The target is a protein from the Patescibacteria group that contains a HicB-like antitoxin domain. Its binding site consists mainly of beta strands, bordered by a helix.

Target sequence: MKATVLRYNTIIKKENKYYVAYVPTLGISDFGKTIDEAKKNVEKAISVHVTGLIKTKTEVPAPDNEEFYISQSRIIIPEKINFAF

The binder is a 123-residue nanobody that starts as: EVQLVESGGGLVQPGRSLTLSCAASGFTVRFNIMGWYRQAPGKQRELVAAIGAVATFYADSVKGRFTISRDNAKNSIYLQMNSLRPEDTALYYCAIRDLAAFLSSSGGGYIYWGQGTQVTVSS

Modelled complex:
Amino acid sequence: MKATVLRYNTIIKKENKYYVAYVPTLGISDFGKTIDEAKKNVEKAISVHVTGLIKTKTEVPAPDNEEFYISQSRIIIPEKINFAF
Amino acid sequence: EVQLVESGGGLVQPGRSLTLSCAASGFTVRFNIMGWYRQAPGKQRELVAAIGAVATFYADSVKGRFTISRDNAKNSIYLQMNSLRPEDTALYYCAIRDLAAFLSSSGGGYIYWGQGTQVTVSS
């Protein structure tokens, strides 16, 4: 039997002692004590969600196949700054 | 508009049980990490339990006594509190994260809170 591999971008942010994983294309999140745990949990959540969409004959969002990069832009401001919180 | 409405609090004797409910509107619970927090007088708000799609978390002080659960059809989460103790007395809040703001560097500004439900455990 041929299996289909789906790729969805996952963004992971450390929050306090835990890592939160977010999948923007599907609007799904989960968490874990490590990056690997958070990723593993959200992958399981993706599988459950996509399987549910298939079972209800609901359209599955297209997978994230395009190249995707995140970086930080560093700037230097020689002035005193008041930050909004 | 996002709204979180907690219910089920009350005055109970030690050793008894309560079930807290949190009904969400304007936001879908099944896609979000949700949690129960509590704040006793003079103390900081602390995380009691959290639930994701797979993961759950419990504070050490409540492990084995409290159970968090989710009902996606009712757009609600619950906290089953067993073997209640006087130190569990607090205002209990339900919370949900706005994932649209997830990448922003804003501190806790992406968390929505309910008004809270009071739990008092007293002989």

Residues are numbered sequentially along each chain, not by an antibody scheme, and both chains have an F31. All three binding loops, CDR1 to CDR3, meet the target. Each design adds mutations to the template, meaning the best binder so far. All structures and changes in binding are computed predictions, not measurements.

## Design 1

Following L99->I + S104->G, how does the binder compare with the template?

Result: It is predicted to bind comparably, so the template stays. In the template's CDR3, L99 rests on target Y22 and S29, while S104 makes a backbone hydrogen bond with target K13. The mutant cannot be placed reliably, so its contacts are unknown.

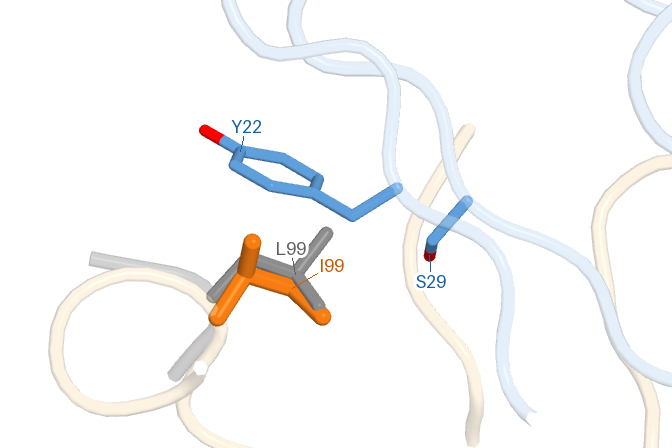
L99->I beside target Y22 and S29, with the old side chain gray, the new one orange and target residues blue. These views use one predicted model apiece and draw its polar contacts as dashes; the description keeps to bonds found in a majority of the models.

## Design 2

Would V54->K + L99->P give a better binder?

Result: No, the prediction is a worse binder. Binder V54 normally lies against target N41 and K44, with a backbone hydrogen bond to D30. The new geometry is uncertain, but lysine might repel target K44, or proline might distort CDR3.

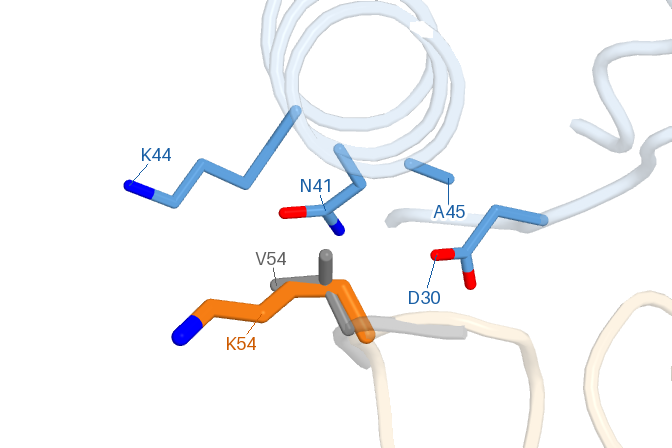
V54->K beside target D30, N41, K44 and A45.

## Design 3

Does S104->W make this a better or a worse binder?

Result: Neither; predicted binding stays comparable. Position 104 gives up its backbone hydrogen bond with target K13, and the tryptophan only grazes target I70. Binder F102 trades target I11 and Y22 for E15, while L103 picks up Y22. The added bulk seems mostly to reshuffle contacts.

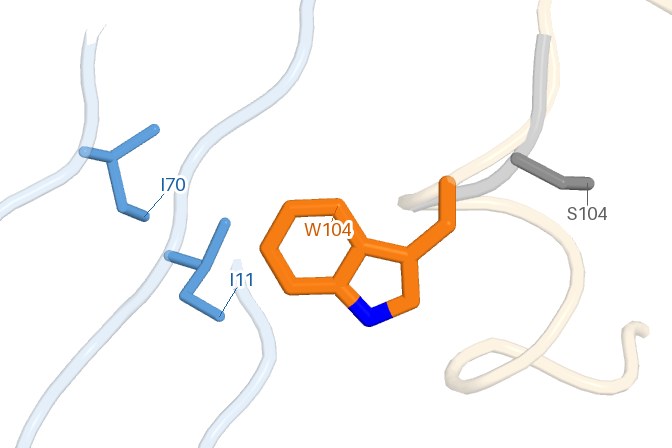
S104->W with target I11 and I70.

## Design 4

What happens to binding with A50->T + F57->L?

Result: It is roughly unchanged in the prediction. Both CDR2 positions still touch target F31, and leucine retains the contact with target Y18, suggesting that an aromatic ring is dispensable at 57. Elsewhere, binder F102 gains target I12 and L99 loses target S29.

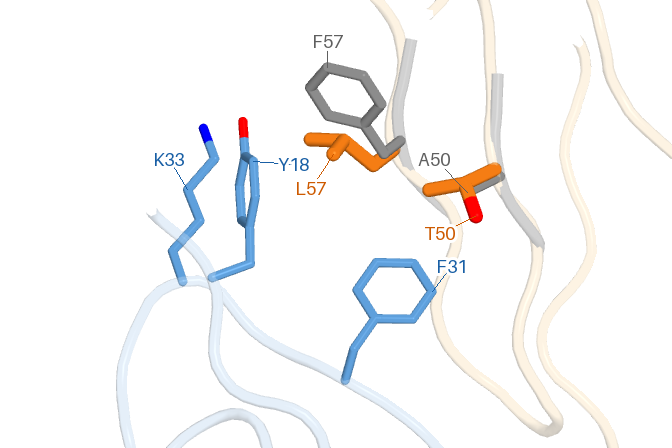
A50->T + F57->L near target Y18, F31 and K33.

## Design 5

Is I33->M expected to strengthen, weaken or preserve binding?

Result: It preserves binding, by this estimate. In CDR1, I33 covers target V20, S29, D30 and F31. Methionine keeps the hydrophobic partners V20 and F31 and makes a backbone hydrogen bond with S29. New contacts elsewhere, including binder L47 against target Y18, bring no clear benefit.

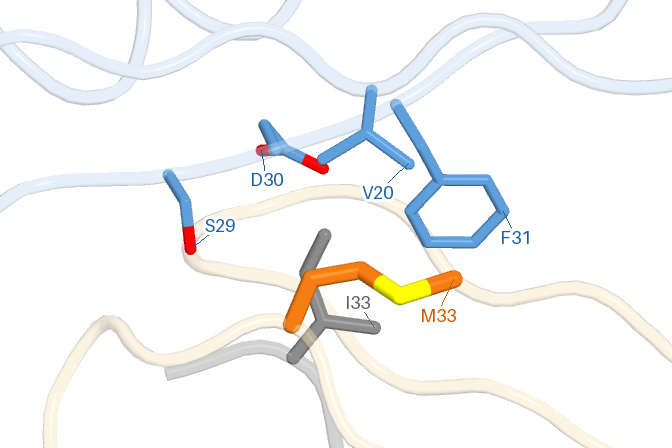
I33->M among target V20, S29, D30 and F31.

## Design 6

Good or bad for binding: A55->T + F57->V?

Result: Neither, as modelled. Threonine keeps alanine's backbone hydrogen bond with target D30 and contact with F31, adding hydrogen bonds to D30 and N41. Valine still reaches target Y18 and F31. The new bonds may merely repay the cost of displacing water, or offset the smaller side chain at 57.

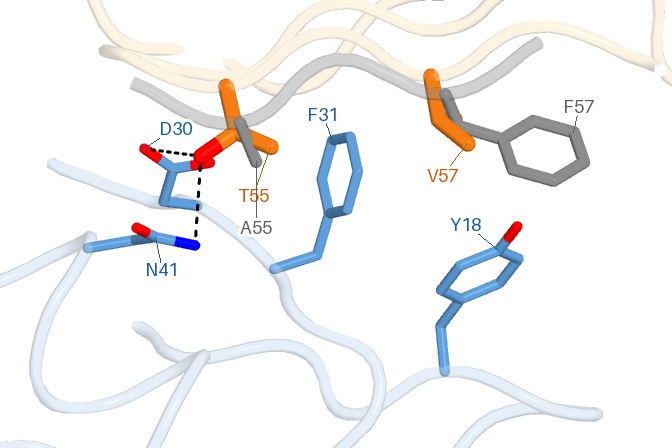
A55->T + F57->V beside target Y18, D30, F31 and N41.

## Design 7

Following A55->I + L99->M, how does binding compare with the template's?

Result: It is predicted to be worse. Binder A55 sits close against target D30 and F31, where isoleucine may be too large, and methionine may fit target Y22 and S29 less well than leucine. Without a dependable structure, neither mutation can be singled out.

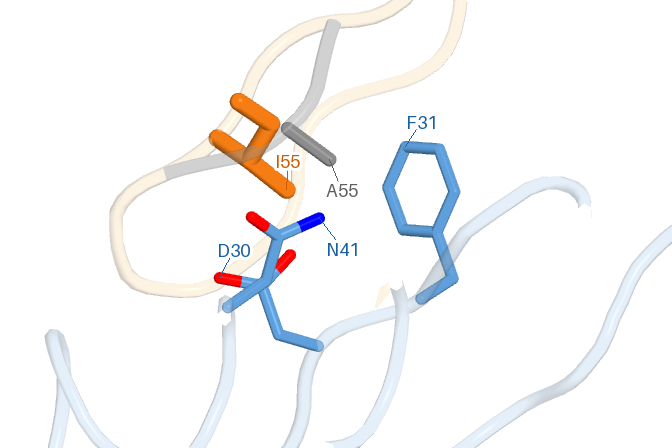
A55->I near target D30, F31 and N41.

## Design 8

Would choosing G52->R + F57->L yield a better binder?

Result: No, a worse one is predicted, and its placement is unclear. Binder G52 just brushes target D30 and F31, perhaps leaving no room for arginine. Since leucine at 57 is tolerated against target Y18 and F31 in design 4, arginine is the likelier cause.

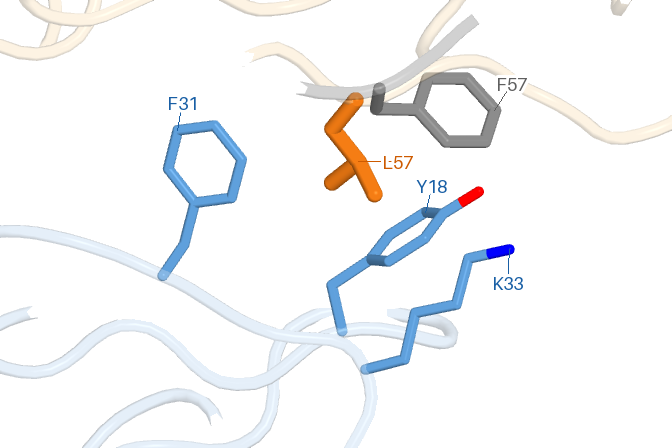
F57->L with target Y18, F31 and K33.

## Design 9

Does A53->I + L99->A turn this into a better or a worse binder?

Result: A better binder is predicted, and it becomes the template. Position 53 keeps its backbone hydrogen bond with target D30, and isoleucine now reaches target I28, A45 and V48, a hydrophobic patch between strand and helix. Position 99 retains target Y22 but loses S29. Covering the patch plausibly explains the gain, though neither mutation is tested alone.

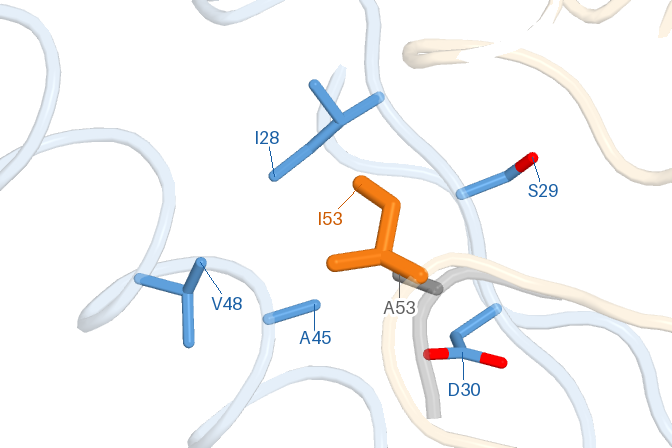
A53->I among target I28, S29, D30, A45 and V48.

## Design 10

What happens to binding with G52->K + R97->P?

Result: Predicted binding gets far weaker. Proline cannot form R97's salt bridge with target E15 and may bend CDR3, while lysine may crowd target D30 and F31 where glycine fits. No reliable structure is available to check either idea.

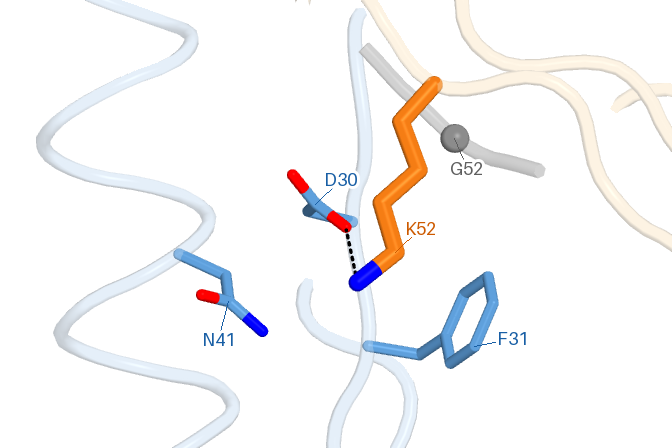
G52->K beside target D30, F31 and N41.

## Design 11

Is A101->G likely to strengthen, weaken or preserve binding?

Result: It is expected to preserve it. Neither alanine nor glycine at this CDR3 position makes lasting contact with the target, so the methyl group appears to matter little.

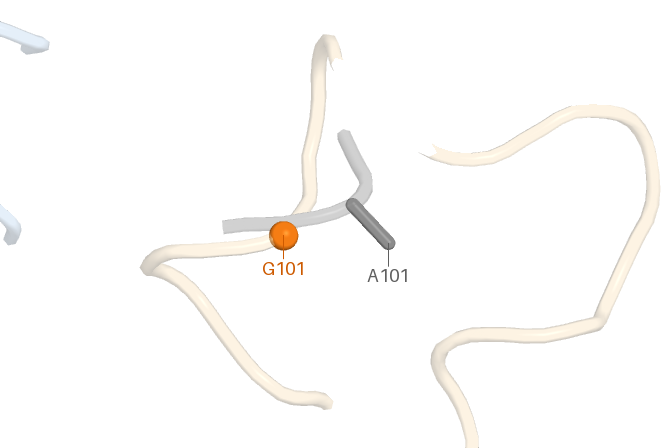
A101->G, with no target residue near enough to draw.

## Design 12

Is F102->I good or bad for binding?

Result: Neither, in the prediction, and it is not kept. Isoleucine retains phenylalanine's packing against target I11, K13, V20 and Y22 and adds I12, but the backbone hydrogen bond with K13 disappears. Binder R97 also gains target V20. A smaller hydrophobic residue seems sufficient here.

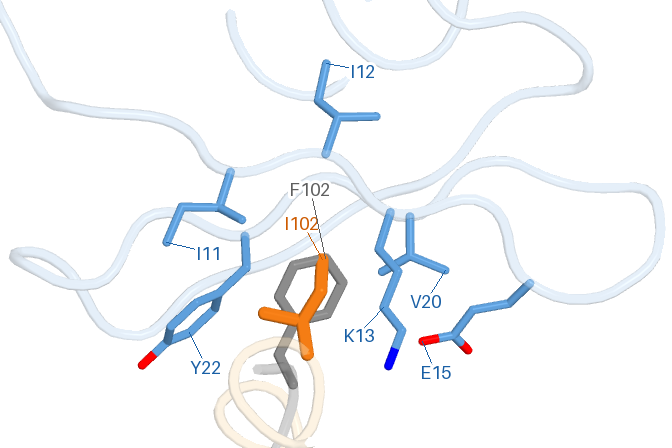
F102->I among target I11, I12, K13, E15, V20 and Y22.

## Design 13

Following G52->A + F102->I, how does the binder compare with the template?

Result: It is predicted to bind better, and both mutations carry forward. Alanine settles against target D30 and F31, which glycine only skims. Binder I102 touches target I11, K13 and Y22 but lacks phenylalanine's V20 contact and backbone bond with K13, and binder I53 loses its backbone bond with target D30. Because F102->I alone is neutral, the gain probably comes from alanine's methyl filling a small gap.

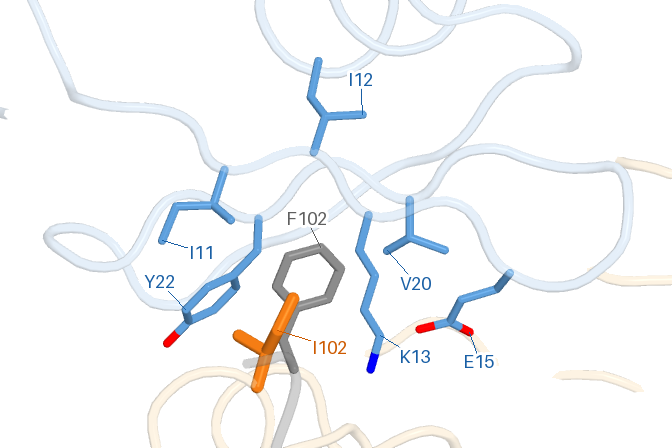
F102->I with target I11, I12, K13, E15, V20 and Y22.

## Design 14

Would A52->G + V54->A give a better binder than the current one?

Result: No, a worse binder is predicted. Glycine loosens the contact with target D30 and F31. Alanine at 54 keeps target D30, N41 and K44 but falls short of A45. The lost packing apparently outweighs gains elsewhere, including restored backbone hydrogen bonds between binder I53 and target D30 and between binder S104 and target K13.

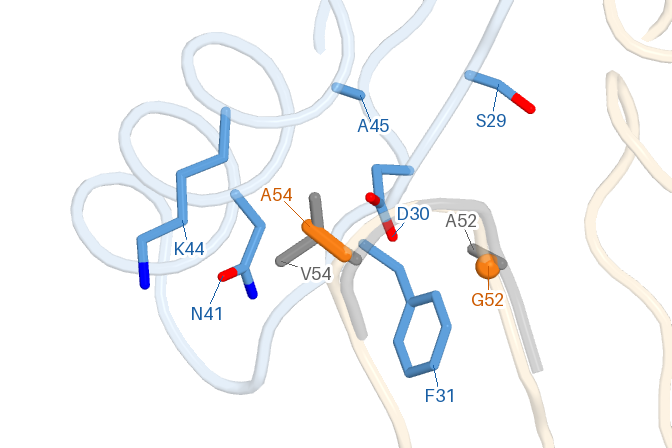
A52->G + V54->A near target S29, D30, F31, N41, K44 and A45.

## Design 15

Does A100->F make the binder better or worse?

Result: Worse, according to the prediction. Phenylalanine leans on target Y22, which alanine scarcely reaches. In CDR2, V54 gains packing against target D30 while A50 loses target F31. These contacts do not clearly explain the decline.

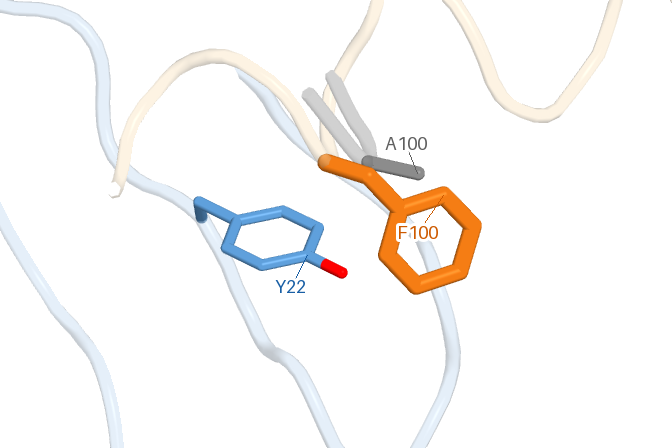
A100->F beside target Y22.

## Design 16

What happens to binding with R97->Y?

Result: Predicted binding improves, making this the new template. Arginine's salt bridge with target E15 gives way to a hydrogen bond and packing against that residue, and contact with target V20 remains. Binder G109 adds a backbone hydrogen bond to E15, while I102 loses target Y22. Tyrosine may suit this spot because it offers both a polar group and a broad ring.

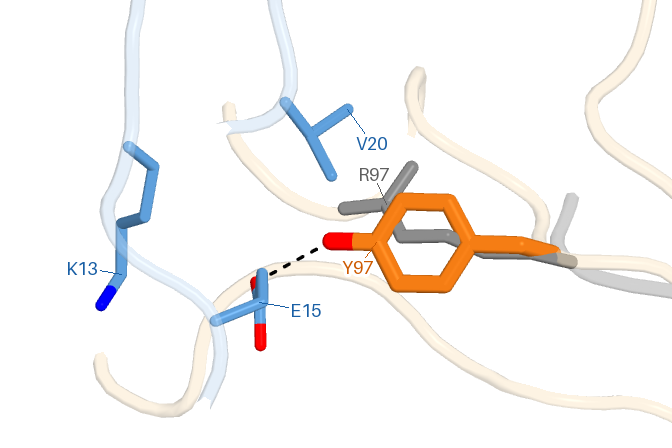
R97->Y beside target K13, E15 and V20.

## Design 17

Is R30->S + Y97->N expected to strengthen, weaken or preserve binding?

Result: It weakens binding, by this estimate. Asparagine still hydrogen bonds to target E15 but loses tyrosine's packing against E15 and V20, suggesting that the bond alone is insufficient. CDR1 may also contribute: position 30 loses its faint contact with target V48 and H49, and binder F31 loses its backbone pairing with target S29.

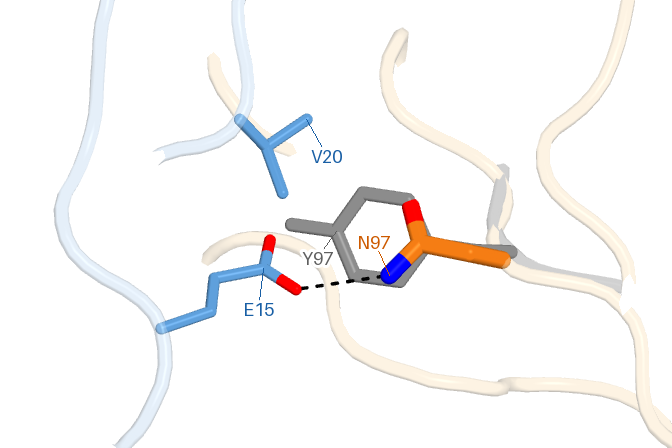
Y97->N with target E15 and V20.

## Design 18

Good or bad for binding: T56->R?

Result: Neither, as computed, so the template stays. Threonine and arginine both make only glancing contact with target F31, so this CDR2 side chain probably contributes little.

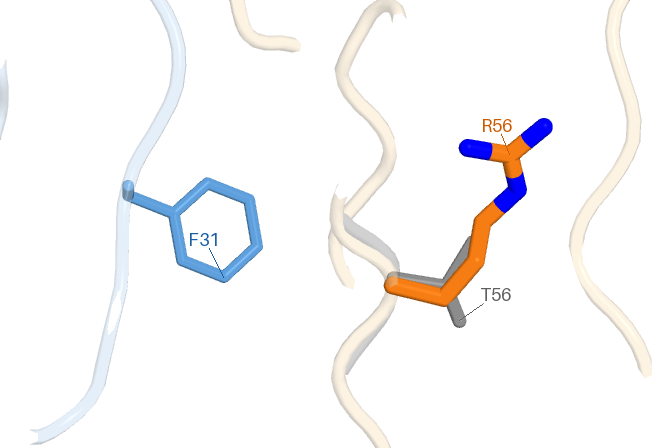
T56->R near target F31.

## What the target wants

The best binder is design 16, which carries G52->A + A53->I + R97->Y + L99->A + F102->I. It is predicted to bind far better than the starting nanobody, with moderate confidence in the modelled interface.

Its sequence: EVQLVESGGGLVQPGRSLTLSCAASGFTVRFNIMGWYRQAPGKQRELVAAIAIVATFYADSVKGRFTISRDNAKNSIYLQMNSLRPEDTALYYCAIYDAAAILSSSGGGYIYWGQGTQVTVSS

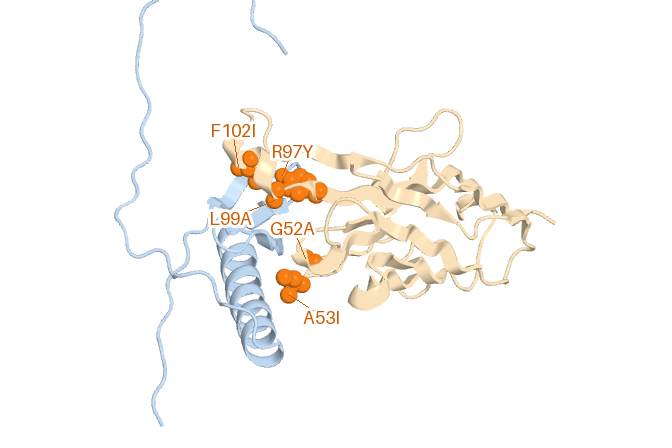
The whole final complex, with the target pale blue, the binder pale orange and side chains that differ from the start as orange spheres.

The predictions favor close hydrophobic packing around backbone hydrogen bonds to one target strand. Binder F31 bonds with target S29, and V54 and A55 with target D30, while binder I33, A50 and F57 surround target F31. In CDR2, the favored combination is alanine at 52, isoleucine at 53 to cover target I28, A45 and V48, and valine at 54 against the helix.

In CDR3, they favor tyrosine at 97, which both bonds to target E15 and packs against E15 and V20. Alanines at 99 and 100 suffice beside target Y22, L103 covers target I11, Y22 and P24, and position 102 accepts phenylalanine or isoleucine. The mutations tried at binder 33, 56, 101 and 104 offer no clear gain.

The predictions argue against phenylalanine at binder 100. Less certainly, because these mutations come in pairs, they also disfavor long positive side chains at 52 or 54, isoleucine at 55, proline at 97 or 99, and trimming the favored side chains at 52, 54 or 97.